A proline flanked by two methionines sits in a surface loop of our target, an AMP-binding protein from Pseudomonadota. Against this loop lies the starting design, a three-helix minibinder of 82 residues.

Target sequence: MRGCSLFAGYLGNPQATAAAFTADGWFRTGDLASLDAEGNLRIAGRTKEIINRGGVKFNPLDVEHLLITHPAVEMCAIIPMPDPVLGERACCFVTLREGRQFGFRAMQEWLEKHAMSKVKWPERLEVIDAMPMTPTRKVIKSALVKELERRCYEAQQQQ

Starting binder: SERIERENEAIVAAFMRLLSFARRHDPELFRRARAAYRRFLDVYADHPDDEEAVEEAYREYRRAFRLMRRAYREYEERRRRQ

This is the structural model for those sequences.
């Protein structure tokens, strides 16, 4: 209560948090929201916890937990990506430890070495510079969906 | 509320886009902004009771965000003139 009263008070006091935080620890949007007032603000749809690949439903947490054990991987998050045949496929985003490399083949070898079910294996791997997170250190998977859309769009523009 | 949550998520997504720009066009600003972002998350999560540390980390993160936005706008303006 005492040490971080600006933020703890905001979380526990609805009037004090009207301009600063929501109850779940989101930070004030004040002047940062004006950065997006010029039409760049897009609200992504809700990202579900379960991936449905061709009718096979699985929670990607097992795969995420296994991948962060790899020496090169700092953080990992898996999102569904739309697929015209299967409905969804898994796309993995990683941040890497300093000076390390980690590619799609290395990911597959790690998953195979640890006997991960092949239906759960991500079919796309993207390296990013920082993981989008809430102040409470929860990954914002909707931000990763936006990043994937952007990368796909840019790849199309180069063709 | 859901609206405030969605606005925060969009702001973080915008920050990630600006980081990608800075990595290619101003590597020094990129390192500063990424460090400020990581520090803010660490201070908020690990030392939430230290009001001065949290406020300072937030100000640094906010400043880095604005610097990248300005660099991006200047780049876009020059690109459109050409």

All the structures and effects described here are computational predictions, and none has been confirmed by experiment. Each mutant is made from the current lead, the best binder so far, and compared with it.

The first mutant, V12I, enlarges a helix 1 valine that rests on the target's Pro132 and Ile140. It is predicted to be very harmful, leaving the binder with no dependable placement. In these surroundings, one extra methyl group may be difficult to accommodate.

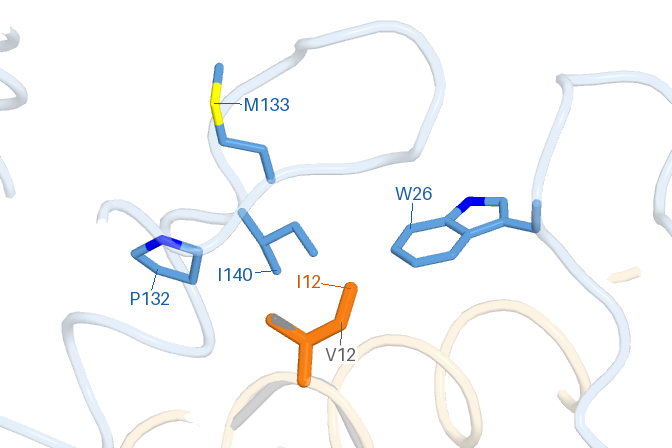
V12I, with the old side chain in gray, the new one in orange and target residues Trp26, Pro132, Met133 and Ile140 in blue. In every panel, a dashed line is a polar contact in that particular model; the description keeps to bonds found in a majority of the models.

R38L replaces a helix 2 arginine that forms a salt bridge with target Glu74. The substitution is predicted to be harmless but brings no gain, so it is not kept. The binder sits differently, with leucine against target Ser142 and Val145, and these contacts may offset the lost charge pair.

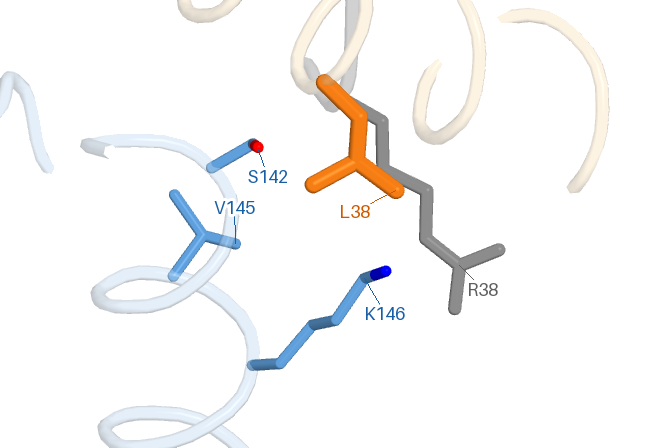
R38L beside target Ser142, Val145 and Lys146.

Further along helix 2, A45T alters an alanine lying against target Arg137. This is predicted to be harmful, and no convincing complex emerges. Threonine branches close to the backbone, so it may crowd the arginine or weaken the helix.

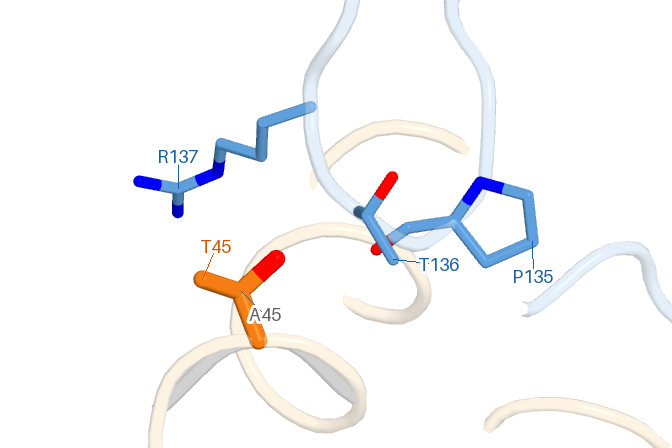
A45T with target Pro135, Thr136 and Arg137.

R73Q removes a charge from helix 3, at a position with no consistent target contact. It is predicted to be harmless, and the current lead stands. The binder shifts, but glutamine also finds no regular partner, which probably explains the indifference.

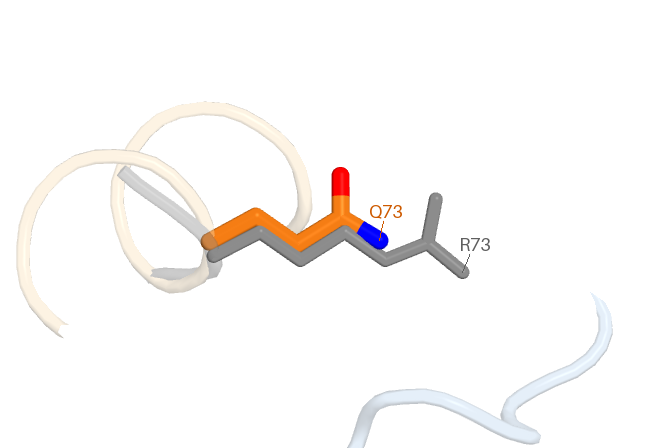
R73Q, with no target residue near enough to show.

In F30M, a helix 2 phenylalanine lying against target Asp129 becomes methionine. The prediction is strongly harmful, with no reliable binding arrangement. A flexible chain may be a poor replacement for a rigid ring that could both cover the aspartate and brace the binder.

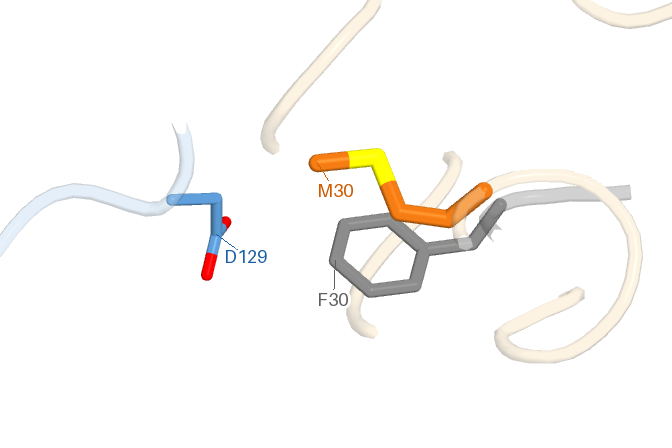
F30M next to target Asp129.

M16W puts tryptophan in place of the helix 1 methionine that meets target Ala130 and Pro132. It is predicted to be very harmful. The binder can no longer be placed with confidence, perhaps because the broad indole ring keeps the helix from approaching the loop.

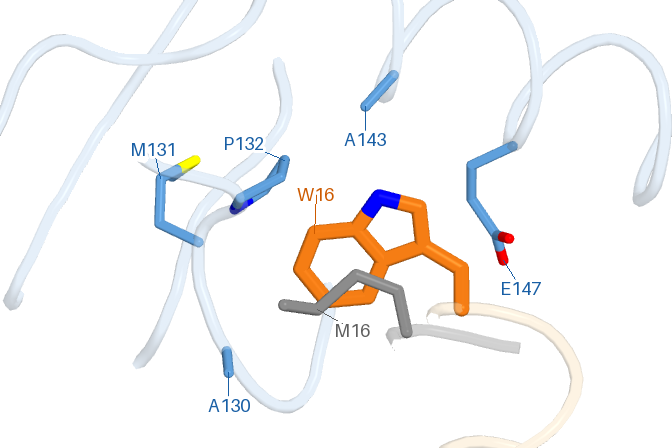
M16W among target Ala130, Met131, Pro132, Ala143 and Glu147.

R34A trims a helix 2 arginine that only grazes target Asp129 and Ala130. The predicted effect is severely harmful, and the docking becomes uncertain. Such light contacts do not explain so large a loss, although a positive charge near the aspartate may matter.

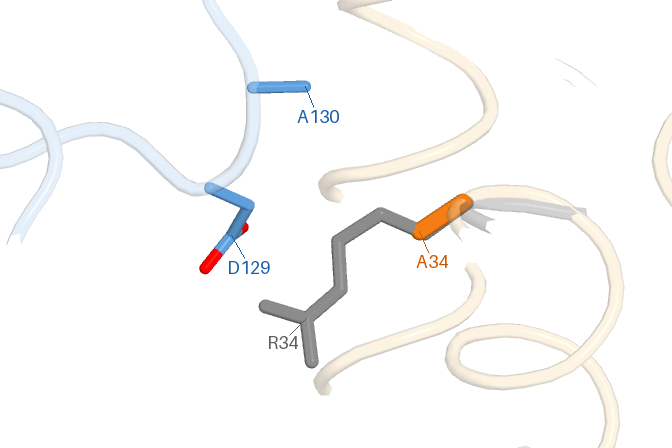
R34A with target Asp129 and Ala130.

D49F changes an aspartate in a binder loop that has no regular partner on the target. This mutant is predicted to be harmful and lacks a well-defined orientation. The contacts offer no reason; possibly the loop needs a small polar residue to hold its shape.

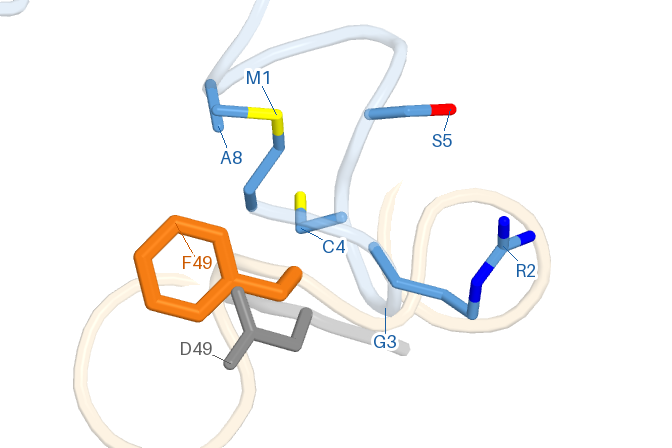
D49F near the start of the target chain, including Met1, Arg2 and Cys4.

R6E+L19I makes two substitutions in helix 1, where Arg6 has no lasting target contact and Leu19 just brushes target Ala130. Together they are predicted to be very harmful, giving no trustworthy complex. The charge reversal, the altered branching or both could be responsible.

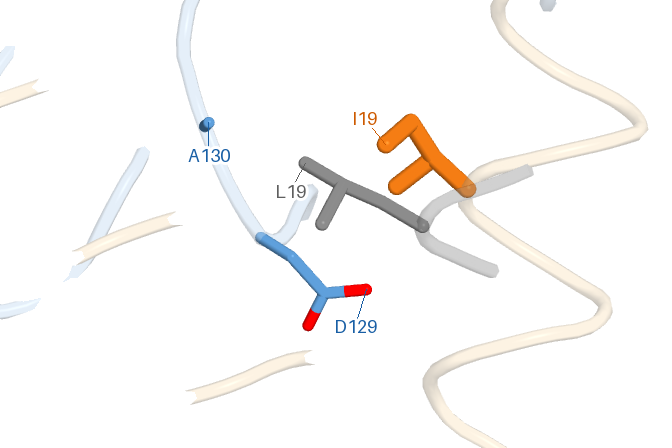
The L19I half of the pair, with target Asp129 and Ala130.

R17A shortens a helix 1 arginine that lies against the target's Arg150. It is predicted to be very helpful, and this mutant becomes the current lead. Alanine still touches target Arg150 and also reaches Trp26, while the binder shifts and its Phe40 leaves target Pro135. Removing a long, positive side chain from beside another plausibly relieves both repulsion and crowding.

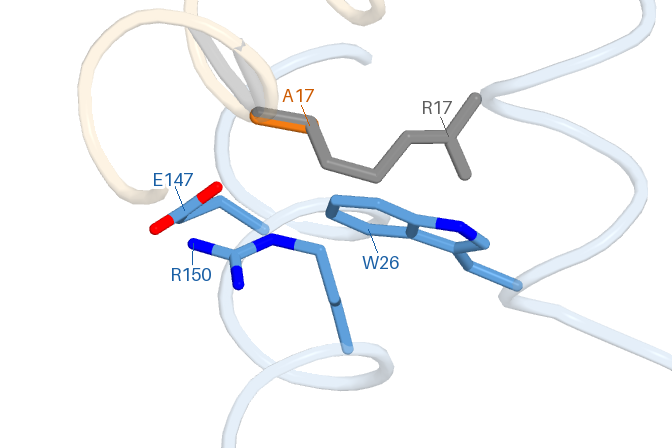
R17A with target Trp26, Glu147 and Arg150.

With Ala17 in place, E9Q neutralizes a helix 1 glutamate that leans on target Ile140 and hydrogen-bonds to Ser142. The change is predicted to be harmful. Glutamine keeps both interactions as the binder shifts, so the contacts leave the loss unexplained, though the missing charge may contribute.

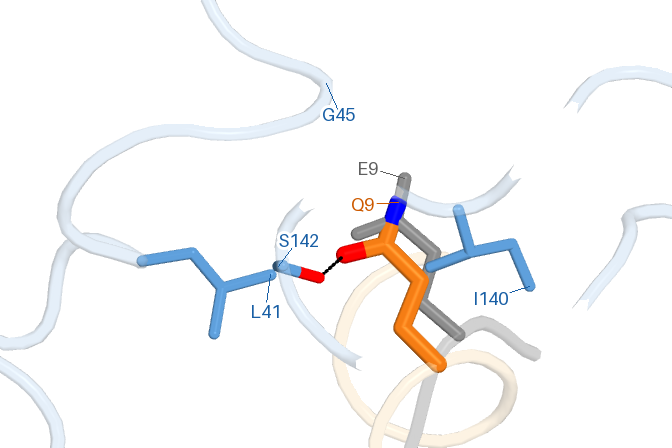
E9Q with target Leu41, Gly45, Ile140 and Ser142.

E51R reverses the charge of a helix 3 residue that does not consistently reach the target. Predicted to be harmless but no better, it is left behind. The binder moves, yet arginine gains no stable contact, suggesting that charge matters little here.

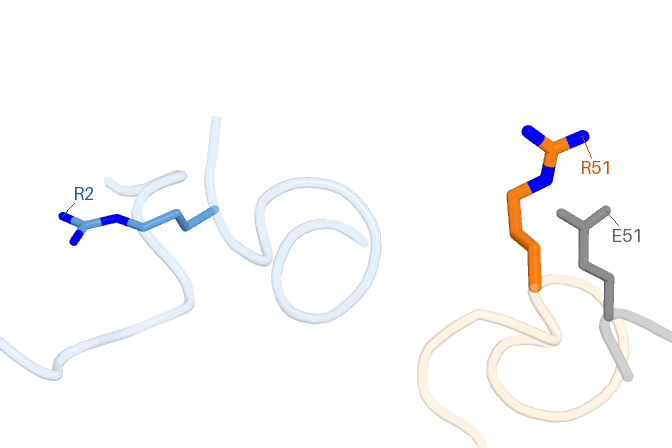
E51R and target Arg2.

Y37L+Y44N replaces two helix 2 tyrosines. Binder Tyr37 covers target Ala130 and hydrogen-bonds to the backbone of Met131 and Met133, while binder Tyr44 rests on target Pro135. The pair is predicted to be very harmful, with no settled binding mode. Leucine cannot make those hydrogen bonds and asparagine offers the proline little surface, so either loss could account for the result.

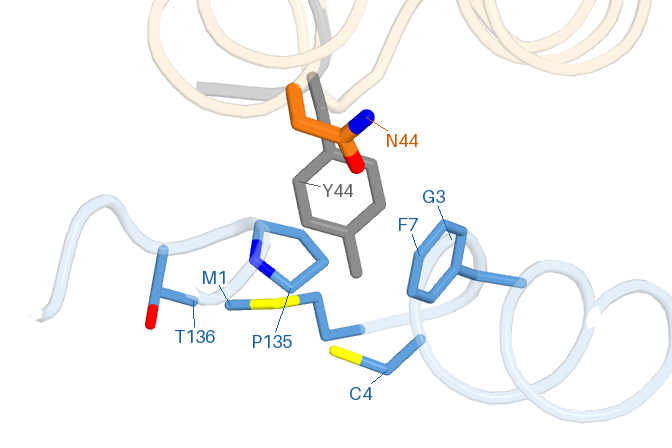
The Y44N half of the pair, with target residues including Phe7, Pro135 and Thr136.

V12I+M16I places isoleucines on successive turns of helix 1, where valine touches target Pro132 and Ile140 and methionine touches target Ala130 and Pro132. The combination is predicted to be helpful and joins R17A in the current lead.

Binder Ile12 now touches only target Pro132, and binder Ile16 meets target Ile128, Ala130 and Glu147. As the binder shifts, its Ala13 gains target Lys146 and its Leu19 gains target Asp129. Meanwhile its Arg34 leaves that aspartate, and its Asp46 loses a salt bridge to target Arg137. Since V12I alone is predicted to be very harmful in the starting design, its effect seems to depend on context: M16I, the earlier R17A or both may make room for it.

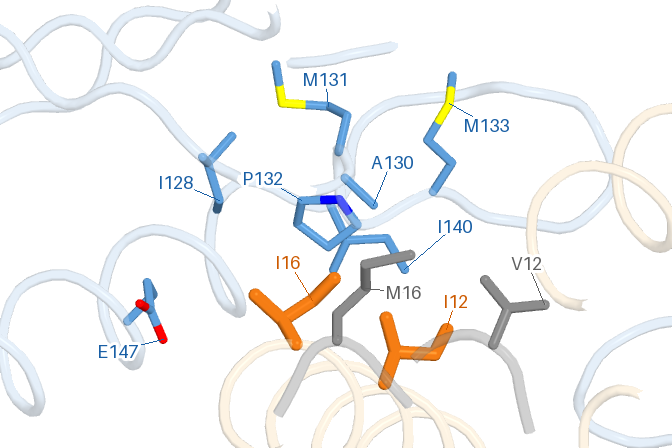
V12I+M16I with target residues including Ile128, Ala130, Pro132, Ile140 and Glu147.

A14Q lengthens a helix 1 alanine that has no persistent target contact. The prediction is harmless, with no advantage to carry forward. Despite a shift of the binder, glutamine stays unengaged, probably because it points away from the interface.

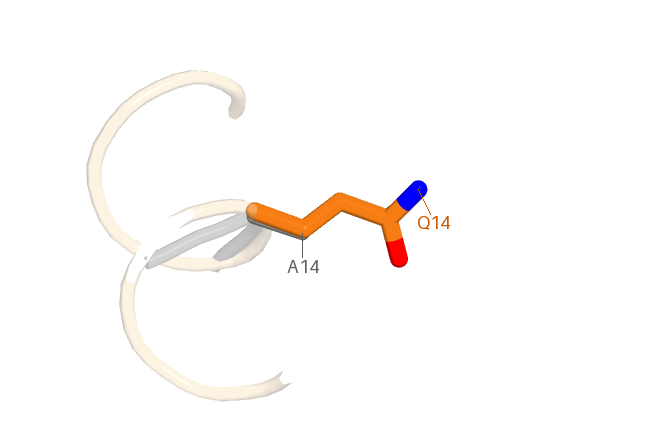
A14Q, with no target residue close enough to draw.

R38Y puts an aromatic ring in place of the helix 2 arginine paired with target Glu74. This is predicted to be very helpful and is added to the current lead. Tyrosine settles on target Ala130, and the binder repositions. Its Glu5 meets target Pro135, and its Asn8 and Arg34 hydrogen-bond to the target backbone at Met133 and Asp129, respectively. Binder Glu9 lets go of target Ile140 and Ser142.

Leucine at position 38 brings no gain in the starting design, so the benefit probably comes from the ring and the seating it allows, more than from removing the charge. The two backgrounds differ, however.

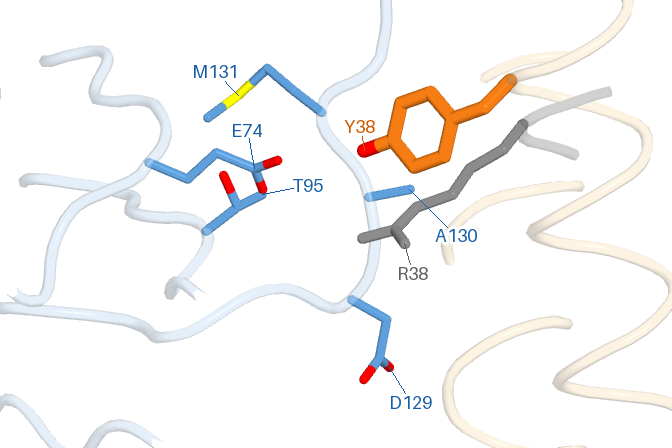
R38Y with target Glu74, Thr95, Asp129, Ala130 and Met131.

A10L enlarges a helix 1 alanine in glancing contact with target Trp26. It is predicted to be very harmful. Leucine only skims target Phe27, and the binder shifts: its Glu9 regains target Ser142 and its Tyr38 meets target Met75. However, binder Glu5 and Phe40 lose target Pro135, and binder Asn8 loses its backbone hydrogen bond. The added bulk may lever the binder away from that end of the loop.

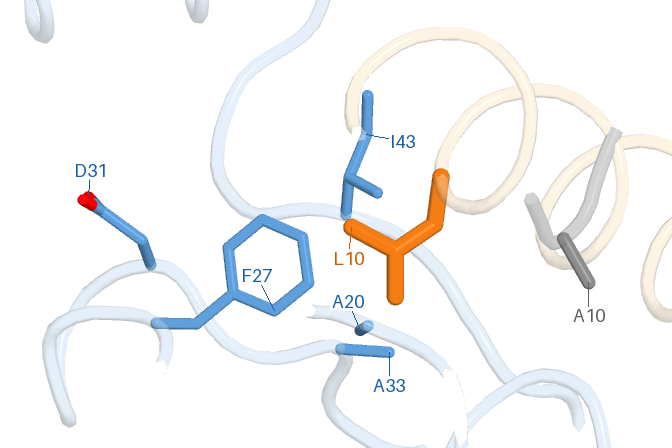
A10L with target Ala20, Phe27, Asp31, Ala33 and Ile43.

The best design overall is V12I+M16I+R17A+R38Y, with a confidently modelled interface that is predicted to be far better than the starting one.

Final binder: SERIERENEAIIAAFIALLSFARRHDPELFRRARAAYYRFLDVYADHPDDEEAVEEAYREYRRAFRLMRRAYREYEERRRRQ

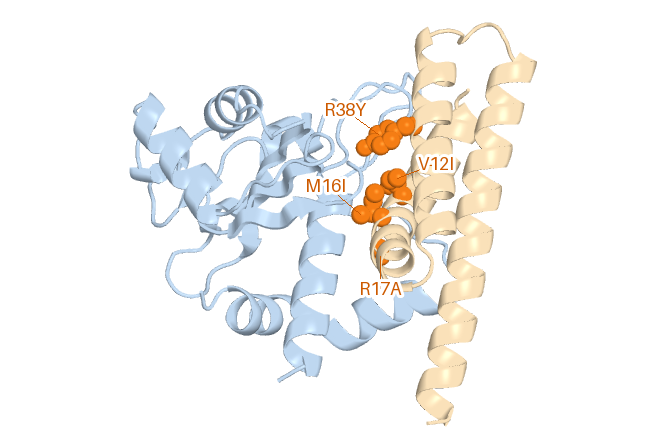
The final complex, with the target in pale blue, the binder in pale orange and the substituted side chains as orange spheres.

The predictions favor a binder that lays two helices along the target loop from Asp129 to Arg137, covering its nonpolar surfaces and hydrogen-bonding to its backbone. On helix 1, that means isoleucines together at 12 and 16 around target Pro132, small residues at 13 and 17 against the neighboring target helix, and Asn8 reaching the loop backbone.

On helix 2, they favor aromatic rings: Phe30 against target Asp129, Tyr37 and Tyr38 over target Ala130, and Phe40 and Tyr44 on target Pro135. Binder Arg34 and Tyr37 supply further hydrogen bonds to the loop backbone. Complementary charges sit at either end, with binder Arg23 paired to target Asp129 and binder Asp42 to target Arg137.

The features to avoid are a long positive side chain facing target Arg150, added bulk at binder positions 10 and 45, tryptophan at 16, phenylalanine at 49, and the loss of binder Phe30, Arg34 or the Tyr37 and Tyr44 pair.